# A nanobody against the ferric uptake regulator, edit by edit

We begin with an arginine. It sits on a helix of the target with its positive charge available to a partner, and around it lie a tyrosine, a small alanine, a lysine and some acids. Any binder that lands here has to answer that mixture of charge, ring and grease.

The target is the ferric uptake regulation protein from Acinetobacter, a member of a family of iron-responsive gene regulators. The binder is a nanobody, a single antibody domain that makes contact mainly through its loops, CDR1, CDR2 and CDR3.

Target sequence: MTQAQQRLKKAGLKVTQTRIAVLTLLENQTEIFTVKQVYQKLYKNFNKLSLATVYRVIKDLEAAGLIVQQQFYRGDARYSAVDVAESQVLQIKCVMEDHLNQAQFIDSLQDLLQTFNIHLLEIEFNTGNDPKLQTLGI

Starting nanobody sequence: QVQLVESGGGLVQAGGSLRLSCAASRSDVVFLLIGWYRQAPGKQRELVADIEDDGDTRYADSVKGRFTIARDNAKNTAYLQMNSLKPEDTAVYYCNAFVEGGTLLDLWGQGTQVTVSS

Folding the sequences together gives this model.
């Protein structure tokens, strides 16, 4: 019994070849995929696989907590296995000395990250410990 | 911009019926998959029923035999006929659709309250 089959049974989902294939693809890859990319990777393995079927499977797996949606900053939703999502996150911590143009910075950062096949999930500008901001109630 | 237009909710006594509808705001789009999810207070949103563009349907076990989903492709509209309603069917019902309209879109309606009194 494969890991995907065991996870599907434990989550209370009927074990189907399409569910096994989608979950196995996502568990065995370090990439994070759009629904269309999952379809493109799998359609040759099935006589009749529709994009609607892939959407159904992905929504079911997500609802069961077996995969996670990751929304790129200004990008399409992508999906990965839970353990892949946890093991493939790059964290960068910085101290800002001055204010910056956040939109321009984010655009430049995304361009740089793309050249290394790194996808920006989120960026946080932490101002919660600034006493002036806390006093203003922002 | 494509939006989902929902109608048909309300208050009904147990044993009664309601029919929900969900339509695309544009006629030049195709529903690849359309259906309903519901969420009761304090609970997670759950699938109720959906239907593919080829007519293949799927139902949650809790509604099988009582609810029927159908689609009218000419009107880009789906319908959920809800019969033999029970108080436990009380929830906000959300239409969800995957739509082909130049790009692939995952759309959610604003939600429709269904309340079933005992």

Our arginine is Arg56 of the target, with Tyr55, Ala52 and Lys59 nearby. Numbers run sequentially along each chain, not by an antibody scheme. No laboratory measurement stands behind any structure or outcome here; all of them are computed. Each mutant changes the working design, meaning the best one so far.

## R58P

Binder position 58 is in CDR2, and the edit swaps arginine for proline. This mutant underperforms the working design in silico, so Arg58 stays. Neither version has a predicted pose we can trust, so no contacts explain the result. What we can say is that proline removes a long, positively charged side chain, and that loss may matter.

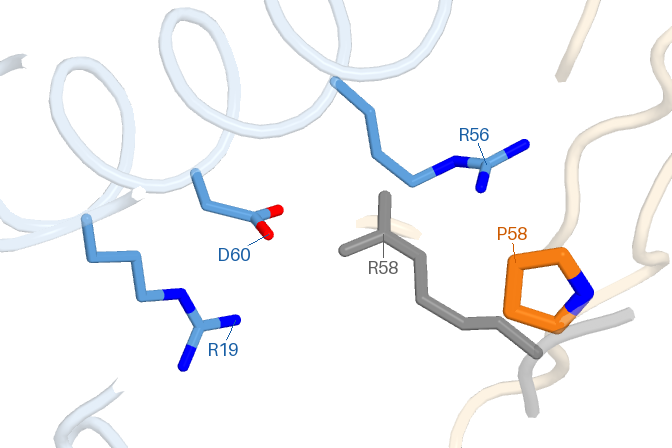
Close-up of R58P, with the old side chain in gray, the new one in orange, and target residues Arg19, Arg56 and Asp60 in blue. In every panel, a dashed line is a polar contact in that particular model; only those that persist from model to model count as bonds in the text.

## L33D with D56Y

Here two edits arrive together: leucine to aspartate at position 33 in CDR1, and aspartate to tyrosine at position 56 in CDR2. The pair underperforms in silico and is dropped. The pose is still unreliable before and after. One edit puts a charge where there was grease, and the other removes a charge. Either could be the cause, and this mutant cannot separate them.

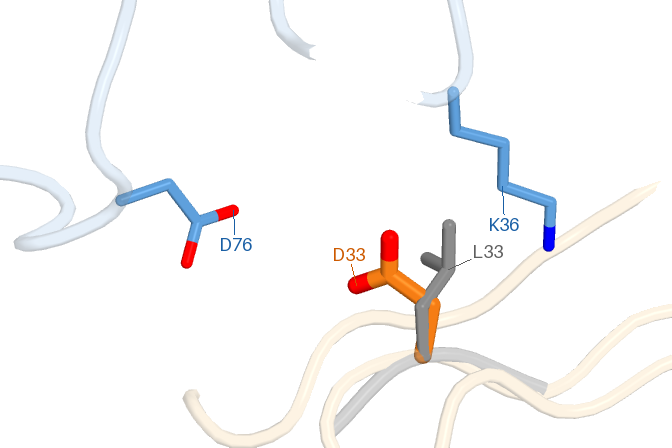
Close-up of L33D, with the old binder laid onto the new pose and target residues Lys36 and Asp76 drawn.

## I51M

Position 51, in CDR2, goes from isoleucine to methionine. The mutant performs about the same as the working design in silico, and Ile51 is kept. Again there is no dependable pose to read. The even result is at least compatible with the chemistry, since one uncharged, greasy side chain replaces another.

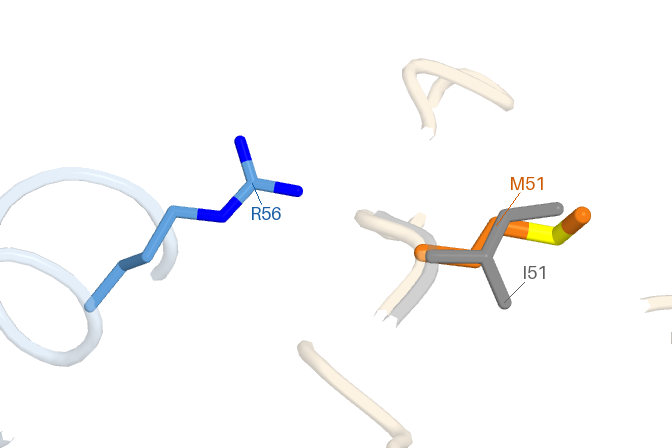
Close-up of I51M, with target residue Arg56 drawn.

## D106N

Now CDR3, where aspartate 106 becomes asparagine. This one underperforms in silico, and Asp106 remains. The two side chains are nearly the same size, so the main thing lost is the negative charge. That loss is a reasonable suspect, though without a trustworthy pose we cannot name the partner it would have served.

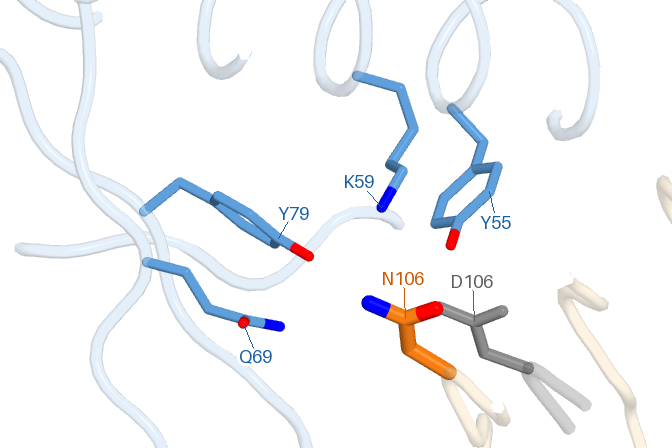
Close-up of D106N, with target residues Tyr55, Lys59, Gln69 and Tyr79 drawn.

## L33V

We return to position 33 in CDR1, this time with leucine to valine. The mutant outperforms the working design in silico, and Val33 is carried forward. A readable pose now appears, with Val33 resting against the target's Ala52, Tyr55 and Arg56. A compact, greasy side chain plausibly suits the small alanine and the tyrosine ring. Why it should beat leucine is harder to say, because leucine's own contacts were never resolved.

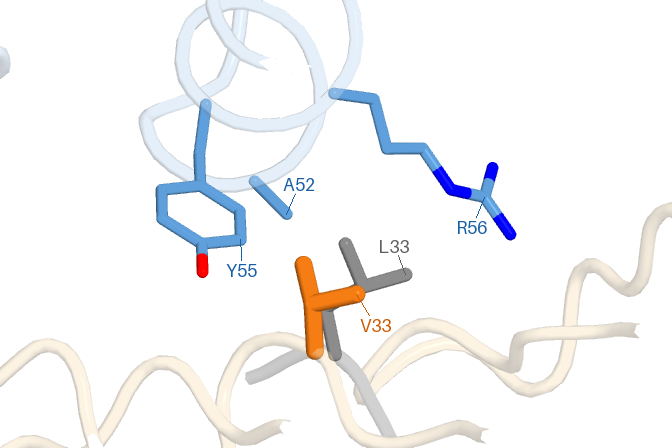
Close-up of L33V, with target residues Ala52, Tyr55 and Arg56 drawn.

## F98G with T103D

Two CDR3 edits come together: phenylalanine to glycine at 98, and threonine to aspartate at 103. The pair outperforms in silico, and both edits join the working design.

Before, Phe98 lies against the target's Val35, Leu51 and Tyr55, while Thr103 only grazes Asp76. Afterwards, Gly98 has no side chain to offer, but its backbone hydrogen-bonds to Tyr55. Asp103 sits against Asp76, acid beside acid, which looks unfavorable. Elsewhere, Leu32 reaches Ala52, Leu104 reaches Val35, and the backbone of Gly102 hydrogen-bonds to Lys36, while Asp106 leaves Tyr55. Perhaps losing the bulky ring lets the loop settle differently, but the credit cannot be divided between the edits.

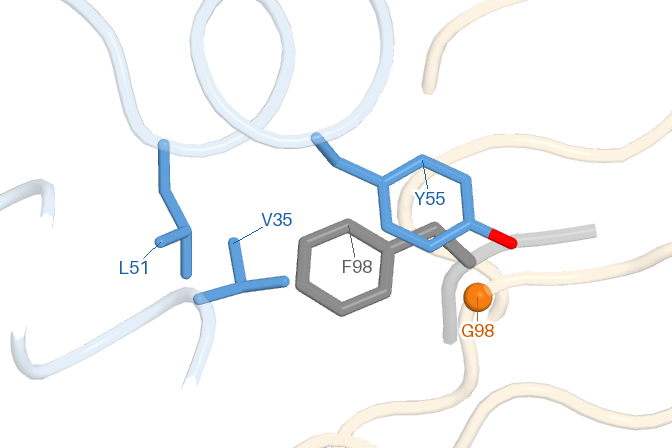
Close-up of F98G, with target residues Val35, Leu51 and Tyr55 drawn.

## D56N

Position 56 in CDR2 changes from aspartate to asparagine. The mutant underperforms in silico, so Asp56 stays. Asp56 has a salt bridge with the target's Arg56 as well as a backbone hydrogen bond to it. Asn56 keeps the backbone bond and adds a side-chain hydrogen bond, but it has no charge to give. Against an arginine, that missing charge is the likely cost.

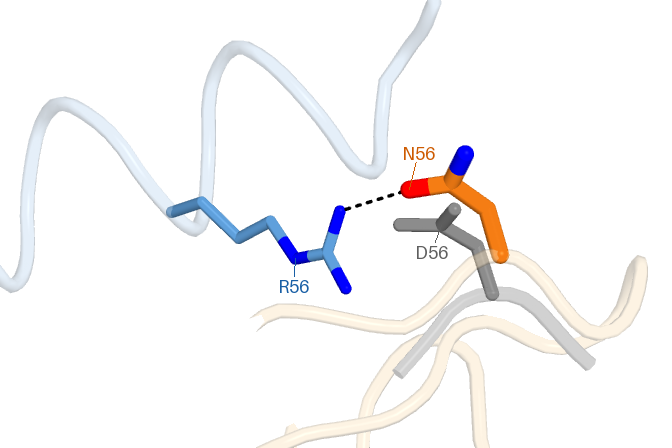
Close-up of D56N, with target residue Arg56 drawn.

## E52W

Glutamate 52 of the binder, in CDR2, becomes tryptophan. This mutant underperforms by a wide margin in silico, and Glu52 is retained. Glu52 touches the target's Ala52 and forms a salt bridge with Arg56. Trp52 instead lies across Tyr55, Arg56 and Lys59, and the whole pose shifts. Binder Asp54 picks up a salt bridge with Arg56, and Leu104 and Asp106 move onto Tyr55. In exchange, Leu32 leaves Leu51, and Val33 leaves Ala52 and Arg56. A large, uncharged ring is probably a poor stand-in for a compact acid here.

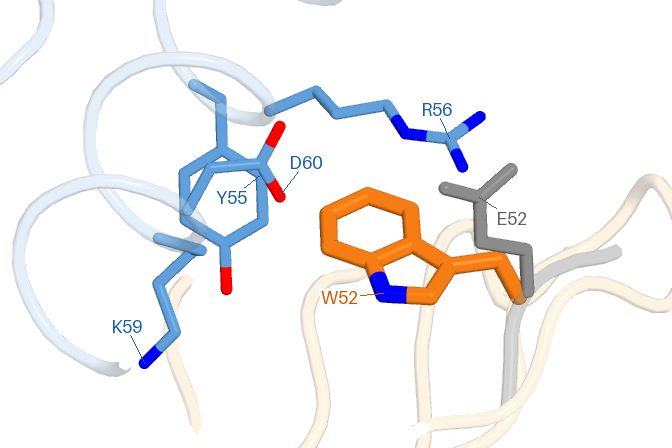
Close-up of E52W, with the old binder laid onto the new pose and target residues Tyr55, Arg56, Lys59 and Asp60 drawn.

## N96S

At the start of CDR3, asparagine 96 becomes serine. The result underperforms in silico, and Asn96 is kept. Asn96 hydrogen-bonds to the target's Tyr55, whereas Ser96 bonds to Lys59 instead. Both side chains are polar, but serine is shorter, which may be why the tyrosine contact goes.

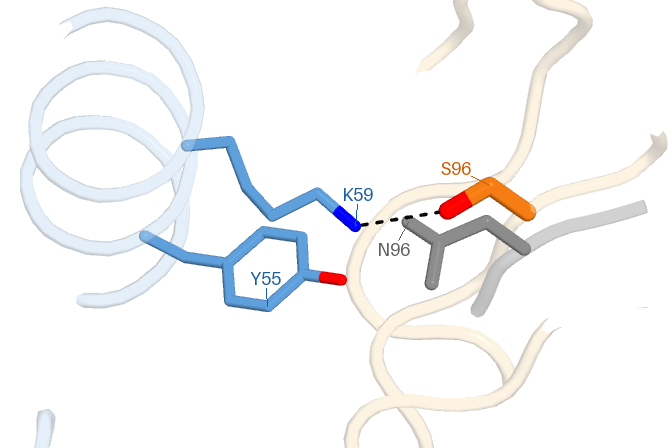
Close-up of N96S, with target residues Tyr55 and Lys59 drawn.

## G98R with L104F

Another CDR3 pair: glycine 98 to arginine, and leucine 104 to phenylalanine. Together they underperform badly in silico, and neither is adopted. In the working design, the backbone of Gly98 hydrogen-bonds to Tyr55, and Leu104 nestles against Val35, Lys36 and Leu51. In the mutant, the predicted pose is no longer reliable. Both edits add bulk, and one adds charge, so crowding is a fair guess. Which edit does the harm stays open.

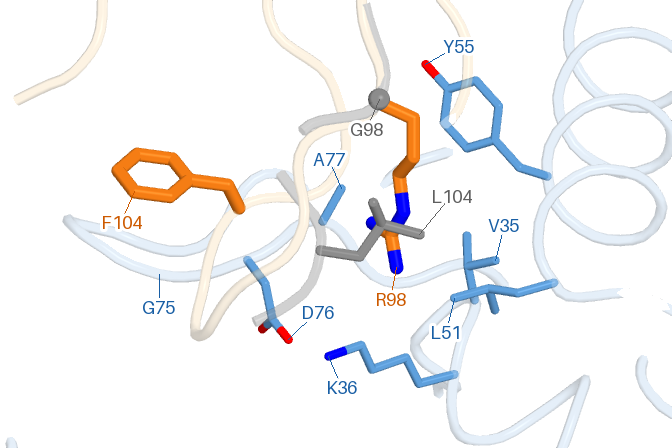
Close-up of L104F and G98R, with the mutant laid onto the earlier design's pose and target residues Val35, Lys36, Leu51, Tyr55, Gly75, Asp76 and Ala77 drawn.

## L32Y

In CDR1, leucine 32 becomes tyrosine. It underperforms in silico, and Leu32 stays. Leu32 sits on the target's Leu51 and Ala52, while Tyr32 keeps only Leu51. Asp106 also trades its packing on Lys59 for packing on Tyr55. Tyrosine is bigger and more polar than leucine, probably a weaker match for this greasy patch.

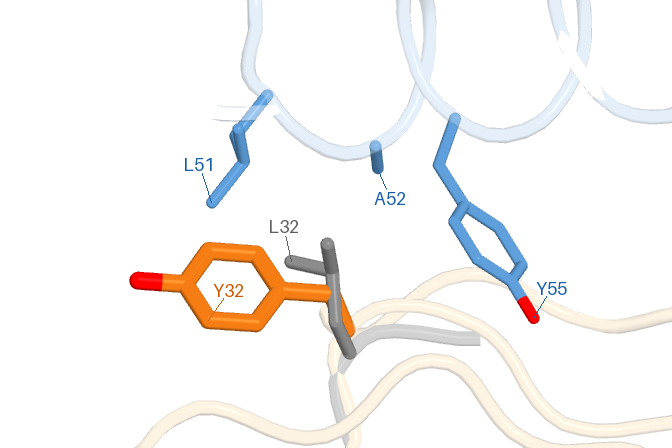
Close-up of L32Y, with target residues Leu51, Ala52 and Tyr55 drawn.

## D106M

Position 106 in CDR3 comes up again, now with aspartate to methionine. The mutant falls far short of the working design in silico, and Asp106 remains. This time the pose is readable. Asp106 forms a salt bridge with the target's Lys59 and hydrogen-bonds to Tyr55 and Gln69, despite having the acid Glu62 close by. Met106 can only pack, on Tyr55, Lys59 and Tyr79. Binder Tyr37 gains a hydrogen bond to Asp60 and a contact with Ala63, while Gly102 loses its backbone bond to Lys36. As with D106N, the negative charge disappears, and its loss is the likeliest common thread.

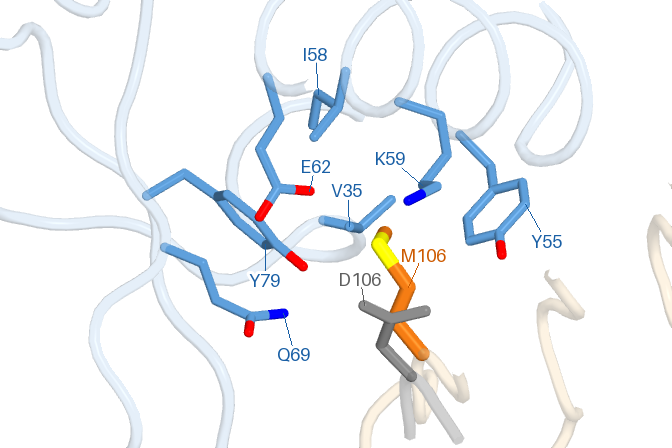
Close-up of D106M, with target residues Val35, Tyr55, Ile58, Lys59, Glu62, Gln69 and Tyr79 drawn.

## E52D

Back in CDR2, glutamate 52 becomes aspartate. The mutant outperforms in silico, and Asp52 enters the working design. Its own contacts read the same as before: Ala52 and Arg56, with the salt bridge intact. The one listed change is that Leu32 now also reaches Tyr55. A shorter acid that keeps its charge may simply fit better, but the contacts explain the gain only in part.

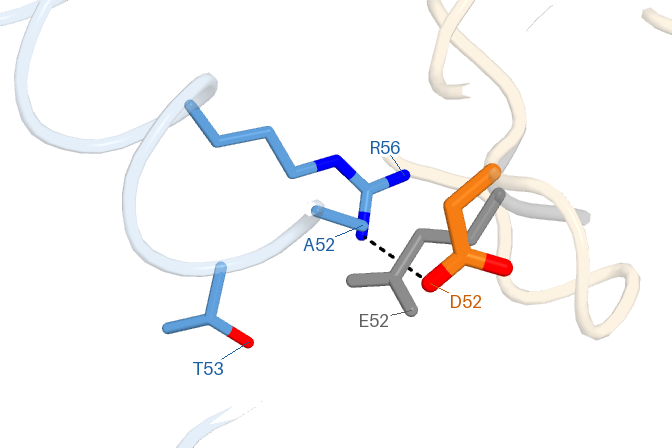
Close-up of E52D, with target residues Ala52, Thr53 and Arg56 drawn.

## D53E

Next door in CDR2, aspartate 53 becomes glutamate. In silico the two are about level, and Asp53 stays. Either side chain makes only glancing contact with the target's Ala52. The charge is unchanged too, so an even result is unsurprising.

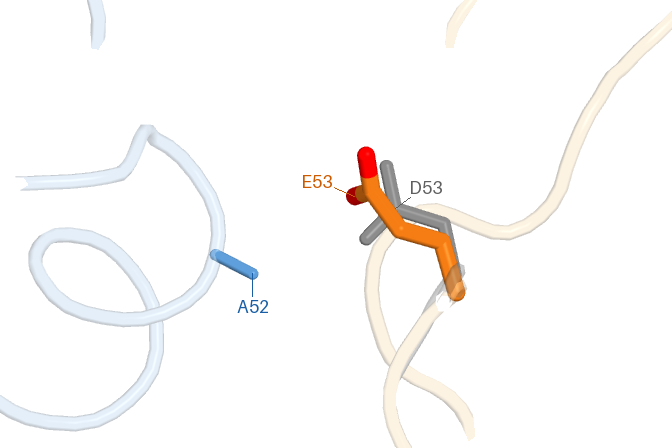
Close-up of D53E, with target residue Ala52 drawn.

## F31V

Phenylalanine 31, in CDR1, becomes valine. There is no real difference in silico, and Phe31 is kept. Neither side chain holds a steady contact with the target. Leu32 does lose Tyr55, and Asn96 loses its hydrogen bond to Lys59, yet the prediction hardly moves, and the contacts do not tell us why.

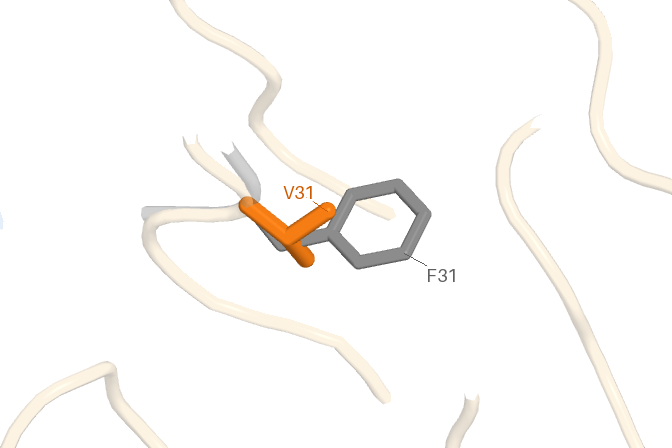
Close-up of F31V, with no target residue close enough to be drawn.

## The final design

The best design is therefore the one carrying L33V, F98G, T103D and E52D. It far outperforms the starting nanobody in silico, and its predicted interface earns moderate confidence.

Final nanobody sequence: QVQLVESGGGLVQAGGSLRLSCAASRSDVVFLVIGWYRQAPGKQRELVADIDDDGDTRYADSVKGRFTIARDNAKNTAYLQMNSLKPEDTAVYYCNAGVEGGDLLDLWGQGTQVTVSS

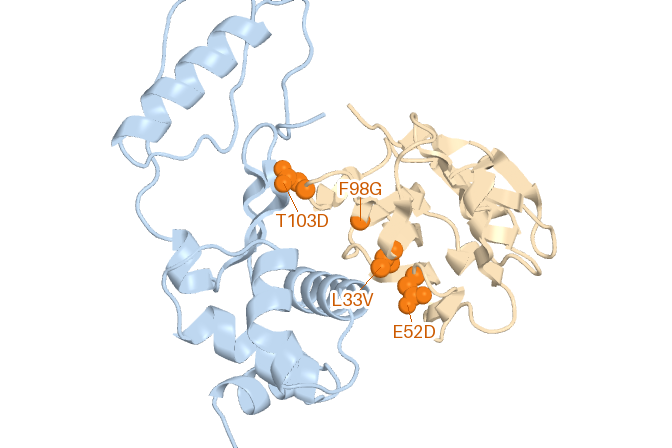
The whole final complex, with the target in pale blue, the binder in pale orange, and the side chains that differ from the start as orange spheres.

## What this target wants from a binder

Start again at Arg56. The predictions favor acids around it: Asp50, Asp52 and Asp56 of the binder all form salt bridges with it. At 52 a short acid is preferred to a longer one, and tryptophan fares very poorly. At 56, the uncharged asparagine falls behind.

Lys59 tells a similar story. Asp106 answers it, and both uncharged replacements lose ground. Arg58 pairs with the target's Asp60, although Arg19 and Arg56 sit close by; proline does worse there.

The greasy patch of Leu51, Ala52 and Tyr55 favors modest hydrophobic side chains: leucine at 32 over tyrosine, and valine at 33 over leucine. Asparagine at 96 is preferred to serine, with hydrogen bonds to Tyr55 and Lys59.

Some lessons stay tentative because edits came in pairs. Glycine at 98 and leucine at 104 look well suited, but neither was tested alone. Asp103 is the least certain, since it sits beside the acidic Asp76. Positions 31, 51 and 53 tolerate the similar or smaller side chains tried there.

So the predictions favor keeping the acids that face Arg56 and Lys59, keeping the greasy contacts compact, and avoiding bulky or uncharged replacements where a salt bridge is already in place.